Q: The target is a YqcC family protein from Aliiglaciecola.

Target sequence: MTISRTEILNRLSNLEVVMRREKLWAAQAPSQDALKSELPFAFDTLSIEQWLQFVFIPKMTELINRGLALPNSMVILPAVQNSLREEDYPLVYKAINEIDLLFNAGNPKS

Starting antibody Fv, numbered sequentially along each chain: VH: EVQLVESGGGLVQPGGSLRLSCAASGFTFFYQYDSWVRQAPGKGLEWVSLIVGSSRTNYADSVKGRFIISRDNSKNTLYLQMNSLRAEDTAVYYCARYEDFSLEPVWGQGTTVTVSS VL: DIQLTQSPSFLSASVGDRVTITCRASQGISPLLAWYQQKPGKAPKLLIYGISYLQSGVPSRFSGSGSGTEFKLTISSLQPEDFATYYCQQLSKSPTLTFGQGTRLEIK

Here is the predicted structure of the unmutated complex.
């Protein structure tokens, strides 16, 4: 068993919880134009916390709930490190690192 | 397992045309950032072109107006149409891809284009 | 457009040396900075992505650091297989994908 979809959902829920606790969860969505970015991490239009809240979590939740194919790799923590200091957001760092590790550790070659 | 495999390289005369293909396997259908990068013999890596999402493209000045990047998502294949080829276009051509949720790019093995009379 | 300038362009070093290669950007850049190793006749091999993240299978003697406009690749104890050409690379908002000119590392 490479990746548990239930475990991924639990980790996404935890990410929301820690983002709220560390005051990164916004009440207002970005503009529809900002959400339409096609660049990796929407780095031209969104902050990393906006991308996590309004793009990453909703998209992963949709994929899991609809039984669709999941991404082949997960490397998000470096994007978080670029914008957010670990000493200010330790719980978000931990949550993101655990998602990255879970996703990438679940694909061993047989 | 993800892979990118280039094909379509070969020998062509100056002024000629060639179409390179980059077949992708093991990838999902998410927004992807795909590019062509080339390396002339004994030279460094040079970015050629990229395509993001459905149709957003950009080109290096050295190829603008002569090369056309495209992608057919139903075939999971990236293309580079090369027109009005010149001797300085001689290189190994690589494709590279970033996926939505990863800062880790994937590279192909390269295909060789030789422009010579 | 963003330009990446590597220094030095050429480096001669001995096995066991600590080596540092610097990549300077003409303006502040995104987290999409990577370091590549390339040996003759081979495709570039990713070493470091996201400034400081080590690619799977790359020895821990390789490390990346930096912020703003200056980034460094460090090899803590040079091994014989590390003699190669090294490139930094980043993706801009334009978008463009930009490479440094390369640093050739040779055995002394």
């Amino acid at each position: 068993m490479t990746i548990s979809r239930t475990e991924i959902l639990n980790r996404l829920s935890n990410l929301e919880v820690v983002m709220r606790r560390e005051k990164l969860w916004a009440a207002q969505a970005p503009s529809q134009d900002a959400l339409k970015s096609e660049l990796p991490f929407a780095f031209d239009t969104l902050s990393i916390e906006q991308w996590l809240q309004f793009v990453f979590i909703p998209k992963m939740t949709e994929l899991i709930n609809r039984g669709l194919a999941l991404p082949n790799s997960m490397v998000i923590l470096p994007a978080v490190q670029n914008s957010l200091r670990e000493e200010d957001y330790p719980l978000v760092y931990k949550a993101i690192n655990e998602i990255d590790l879970l996703f990438n550790a679940g694909n061993p070659k047989s | 397992e993800v892979q990118l495999v280039e094909s379509g390289g070969g020998l062509v005369q100056p002024g000629g045309s060639l179409r390179l293909s980059c077949a992708a396997s093991g990838f999902t259908f998410f927004y992807q950032y795909d590019s062509w990068v080339r390396q002339a013999p004994g030279k460094g890596l040079e970015w050629v072109s990229l395509i993001v999402g459905s149709s957003r493209t950009n080109y290096a000045d050295s190829v603008k107006g002569r090369f056309i990047i495209s992608r057919d998502n139903s075939k999971n294949t990236l293309y580079l149409q090369m027109n009005s080829l010149r001797a300085e276009d001689t290189a190994v051509y690589y494709c590279a891809r970033y996926e939505d949720f990863s800062l880790e790019p994937v590279w192909g093995q390269g295909t060789t284009v030789t422009v010579s009379s | 457009d963003i330009q990446l300038t590597q220094s030095p362009s050429f480096l001669s070093a001995s096995v066991g040396d600590r080596v540092t290669i610097t990549c300077r950007a003409s303006q502040g850049i995104s987290p999409l900075l990577a370091w590549y190793q390339q040996k003759p006749g081979k495709a570039p091999k990713l070493l470091i992505y996201g400034i400081s993240y080590l690619q799977s299978g790359v020895p821990s003697r390789f490390s990346g650091s930096g912020s703003g406009t200056e980034f460094k690749l460090t090899i803590s104890s040079l091994q014989p297989e590390d003699f190669a050409t090294y490139y930094c690379q980043q993706l801009s908002k334009s978008p463009t994908l930009t490479f440094g000119q390369g640093t050739r590392l040779e055995i002394k």

All structures and binding changes here are computed predictions, not experimental observations.

What happens with VH V52I and VL S30G? VH Val52 rests against target Glu38 and Leu39, and VL Ser30 against target Phe43.

A: Predicted binding is about the same, so the starting design remains the reference. VH Ile52 keeps the same partners, while VL Gly30 only grazes target Asn82.

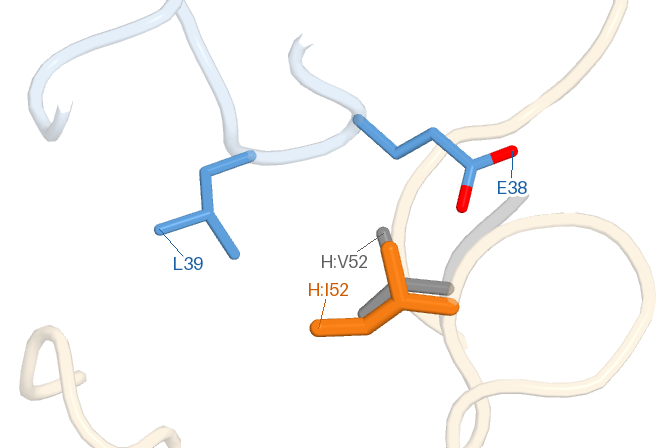
VH V52I beside target Glu38 and Leu39, with the old side chain gray, the new one orange and target residues blue. Each close-up shows one of several predicted models, with close polar atoms joined by dashes; the text goes by what most predictions agree on, which may be fewer bonds.

Q: And VH G26Q with VL S92T? The VH Gly26 backbone hydrogen-bonds to target Asn72, and VL Ser92 brushes target Phe43.

A: The prediction hardly moves, and neither swap is kept. VH Gln26 also bonds to target Asn72, and VL Thr92 stays peripheral.

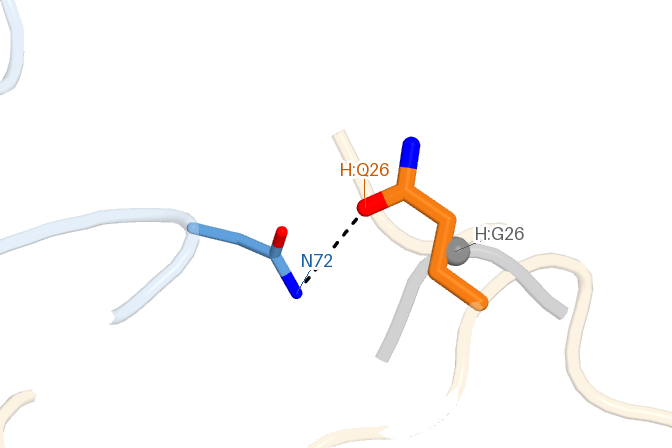
VH G26Q with target Asn72.

Q: What about VH D100E with VL L32F? VH Asp100, in CDR-H3, has no persistent contact; VL Leu32, in CDR-L1, meets target Pro40 and Phe43.

A: This variant is predicted to bind more tightly and becomes the reference. The longer VH Glu100 forms a salt bridge with target Lys59, and VL Phe32 adds target Phe41 to its nonpolar partners. Either swap could be responsible.

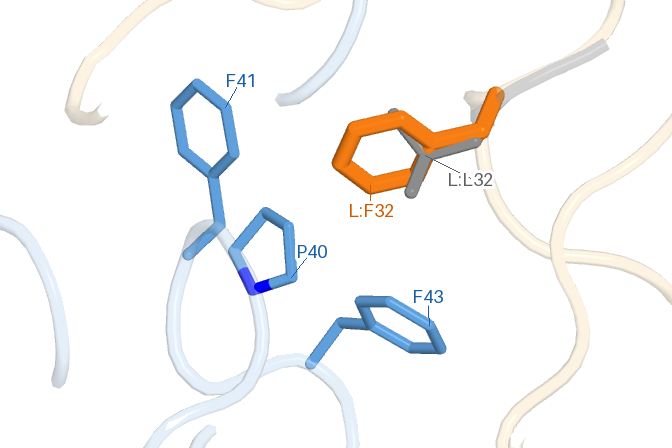
VL L32F with target Pro40, Phe41 and Phe43.

Q: What does VH V52A do alone? The valine, in CDR-H2, lies against target Glu38 and Leu39.

A: Predicted binding is essentially unchanged, and the reference stands. Alanine only skims target Glu38, suggesting that bulk here contributes little.

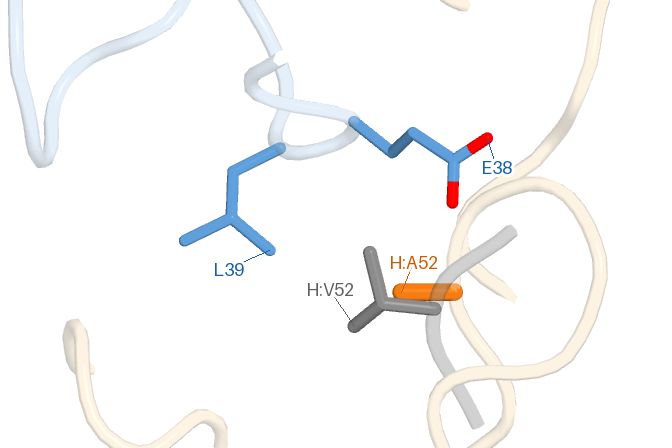
VH V52A with target Glu38 and Leu39.

Q: And VH L103P? This CDR-H3 leucine contacts target Phe41, Pro78 and Ala79, and shares a backbone hydrogen bond with target Val75.

A: The variant is predicted to bind about as well and is not adopted. Proline lacks a backbone NH and simply leans on target Val75. New contacts may compensate, including a hydrogen bond from VH Glu99 to target Asn72.

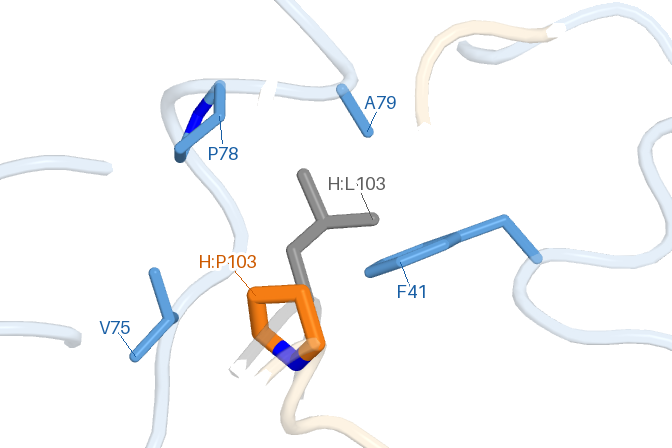
VH L103P with target Phe41, Val75, Pro78 and Ala79.

Q: How does VH Y31K fare? In the reference, this CDR-H1 tyrosine has no lasting hold on the target.

A: Predicted binding is stronger, making this the reference. Lysine hydrogen-bonds to the backbone of target Ser37; its flexible, amine-tipped side chain probably suits that loop's carbonyls.

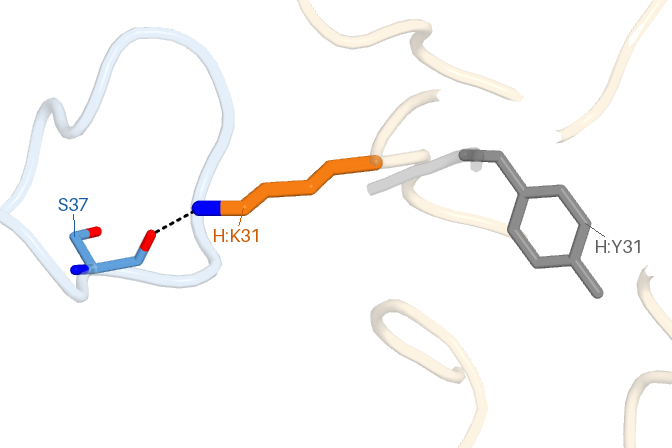
VH Y31K with target Ser37.

Q: What if VH V52A joins VL Y53F and P95A? VH Val52 touches target Glu38, and VL Pro95 target Leu39. VL Tyr53 lies against target Leu77, Pro78 and Gln81, hydrogen-bonding to the last.

A: Together they are predicted to bind more tightly, and all enter the reference. VL Phe53 keeps the packing without the hydrogen bond, and both alanines make only faint contact. VH Lys31 loses its bond, but target Glu38 gains a hydrogen bond with VH Ser54 and a salt bridge with VH Arg56. Smaller side chains may let CDR-H2 settle closer, though no single swap can be credited.

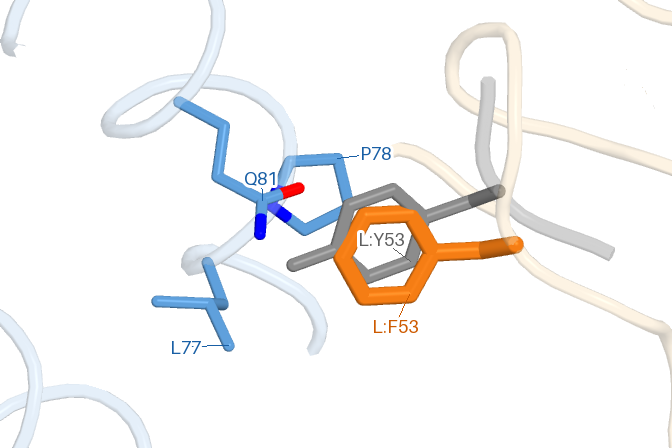
VL Y53F with target Leu77, Pro78 and Gln81.

Q: How does VH L103P do in this background? Leucine still contacts target Phe41, Pro78 and Ala79 and bonds to the target Val75 backbone.

A: Here predicted binding is weaker, so leucine stays. Proline touches target Phe41, Val75 and Pro78, but the backbone bond disappears, as does the salt bridge between VH Glu100 and target Lys59. This background may be less able to compensate.

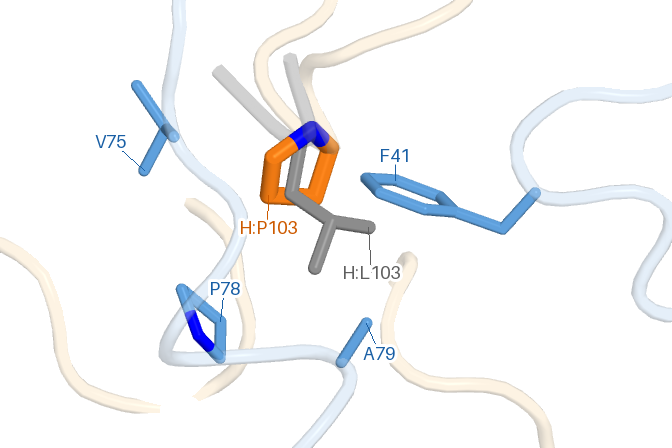
VH L103P with target Phe41, Val75, Pro78 and Ala79.

Q: And VH E99L? This CDR-H3 glutamate hydrogen-bonds to target Asn72.

A: The variant is predicted to bind more weakly and is dropped. Leucine just grazes target Ser73, and its nonpolar side chain cannot replace the hydrogen bond, which likely explains the loss.

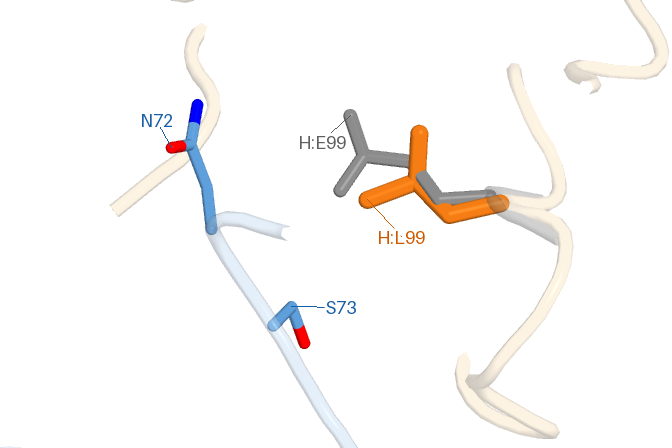
VH E99L with target Asn72 and Ser73.

Q: What about VH E99Y with VL F32G? VH Glu99 bonds to target Asn72, while VL Phe32 covers target Pro40, Phe41 and Phe43.

A: Predicted binding is far weaker, and the reference holds. VH Tyr99 only brushes target Pro40 and Ser73, VL Gly32 has no stable contact, and VH Leu103 loses its backbone bond. Both polar and aromatic contacts go, so the swaps may share the cost.

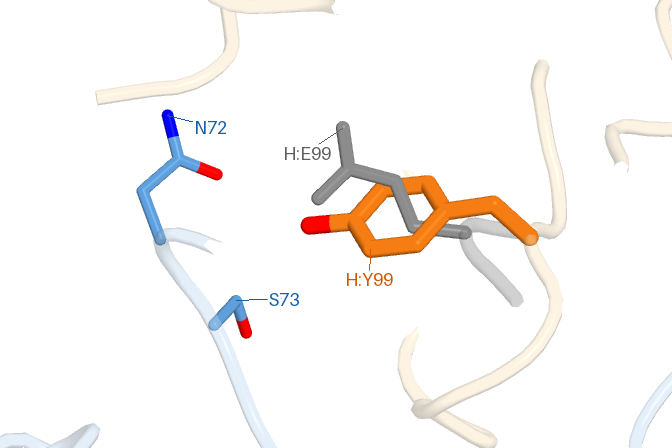
VH E99Y with target Asn72 and Ser73.

Q: And VH S102D with VL P31T and F32I? VH Ser102 bonds to target Ser73 and touches target Val75. VL Pro31 meets target Ala79 and Asn82, and VL Phe32 target Pro40, Phe41 and Phe43.

A: This combination is predicted to bind more weakly and is set aside. VH Asp102 keeps serine's contacts and adds a salt bridge to target Lys109. However, VL Thr31 retains only target Asn82, and VL Ile32 only target Phe43. Lost packing plausibly outweighs the new charge pair.

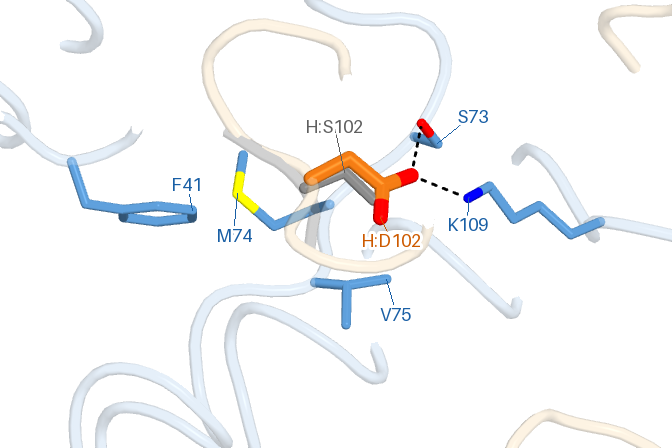
VH S102D with target Phe41, Ser73, Met74, Val75 and Lys109.

Q: What comes of VH Y33A? This CDR-H1 tyrosine sits against target Leu39 and Pro40.

A: Predicted binding is stronger, giving a new reference. Alanine keeps only target Pro40, and VH Arg56 loses its salt bridge to target Glu38. Yet the VH Phe27 backbone now bonds to target Asn72, VH Phe29 reaches target Leu63, and VH Lys31 regains target Ser37. Removing the ring may let CDR-H1 fit better.

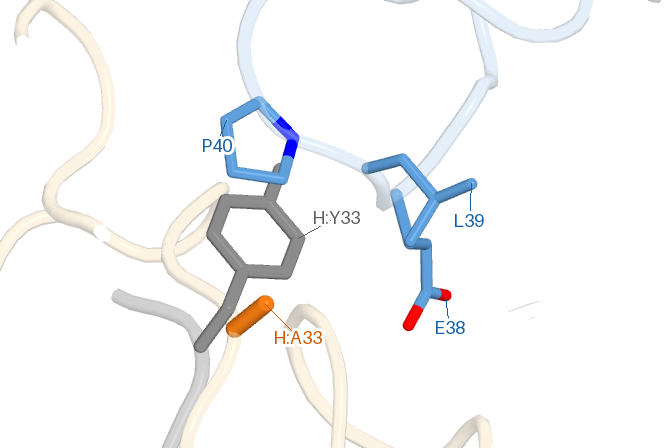
VH Y33A with target Glu38, Leu39 and Pro40.

Q: And VH L103P on this reference? Leucine has the same partners: target Phe41, Pro78, Ala79 and the Val75 backbone.

A: Now the variant is predicted to bind far more weakly, and it is discarded. Proline touches target Phe41 and Val75 without the backbone bond, while VH Phe27 and Ala33 lose contacts. That bond also vanishes where proline is tolerated, so the cost seems to depend on the surrounding loops.

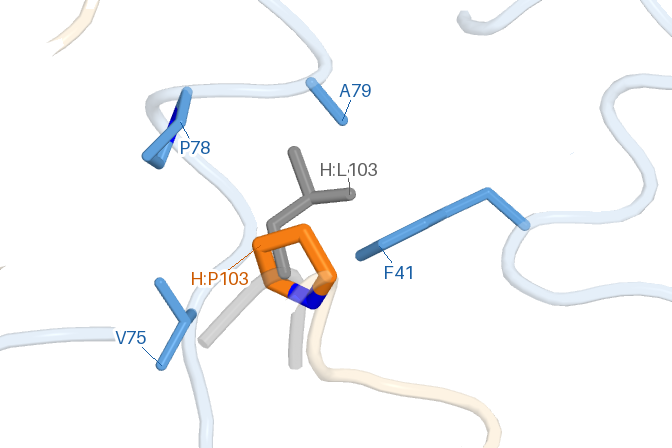
VH L103P with target Phe41, Val75, Pro78 and Ala79.

Q: What about VH K31I and S102I with VL L91V? VH Lys31 bonds to the backbone of target Leu35 and Ser37 and touches target Glu38. VH Ser102 meets target Val75, and VL Leu91 target Phe43.

A: Predicted binding is much weaker, so none is kept. VH Ile31 loses steady contact, VH Ile102 lies against target Ser73 and Val75, and VL Val91 only skims target Leu39 and Phe43. Losing lysine's hydrogen bonds is a plausible cause, though the swaps cannot be separated.

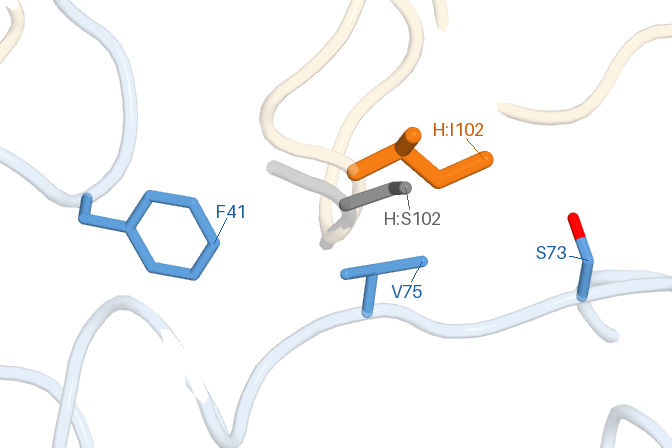
VH S102I with target Phe41, Ser73 and Val75.

Q: And VH Q32Y? This glutamine lightly touches target Glu38 and Pro40.

A: The variant is predicted to bind more weakly, leaving the reference in place. Tyrosine only brushes target Glu38, which explains little. The effect may be indirect: hydrogen bonds from VH Phe27 to target Asn72 and from VH Glu99 to target Ser73 disappear.

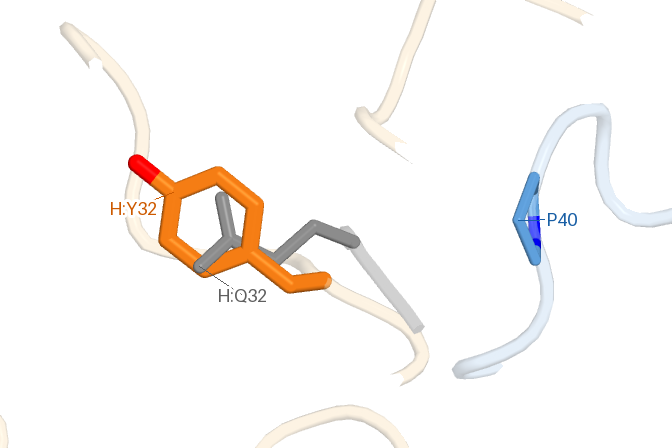
VH Q32Y with target Pro40.

Q: Which design is best overall?

A: The one carrying VH Y31K, Y33A, V52A and D100E with VL L32F, Y53F and P95A. It is predicted to bind far more tightly than the start, with a confidently modelled interface.

Its sequence: VH: EVQLVESGGGLVQPGGSLRLSCAASGFTFFKQADSWVRQAPGKGLEWVSLIAGSSRTNYADSVKGRFIISRDNSKNTLYLQMNSLRAEDTAVYYCARYEEFSLEPVWGQGTTVTVSS VL: DIQLTQSPSFLSASVGDRVTITCRASQGISPFLAWYQQKPGKAPKLLIYGISFLQSGVPSRFSGSGSGTEFKLTISSLQPEDFATYYCQQLSKSATLTFGQGTRLEIK

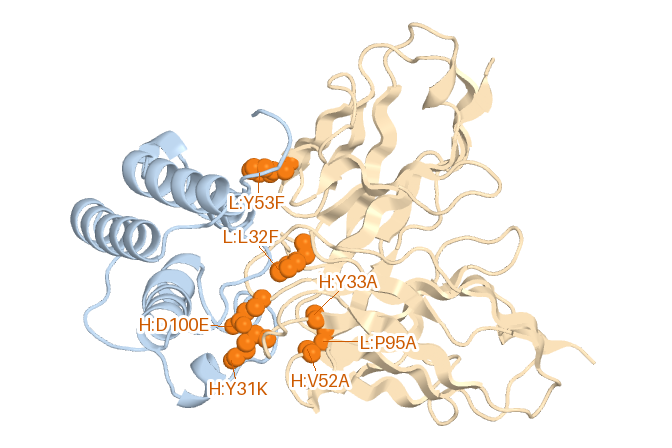
The whole final complex, with the target pale blue, the binder pale orange and side chains that differ from the start as orange spheres.

Q: What does this target want from a binder?

A: The predictions favor a hydrophobic CDR-H3 anchored by backbone hydrogen bonds to target Val75. VH Phe101, never swapped, nestles among target Trp51, Phe56, Lys59, Met60, Pro71 and Met74, while VH Leu103 covers target Phe41, Pro78 and Ala79. Aromatic rings appear to suit VL 32, against target Pro40, Phe41 and Phe43, and VL 53, against target Leu77, Pro78 and Gln81.

Around that core, they favor polar partners: VH Lys31 for the backbone of target Leu35 and Ser37, VH Glu99 for target Asn72 and Ser73, and CDR-H2 hydrogen bonds for target Glu38. A small side chain is preferred at VH 33 and suffices at VH 52.

They argue against proline at VH 103, leucine at VH 99 and tyrosine at VH 32. Less certainly, since these come with other swaps, they also disfavor tyrosine at VH 99, isoleucine at VH 31 and losing the ring at VL 32.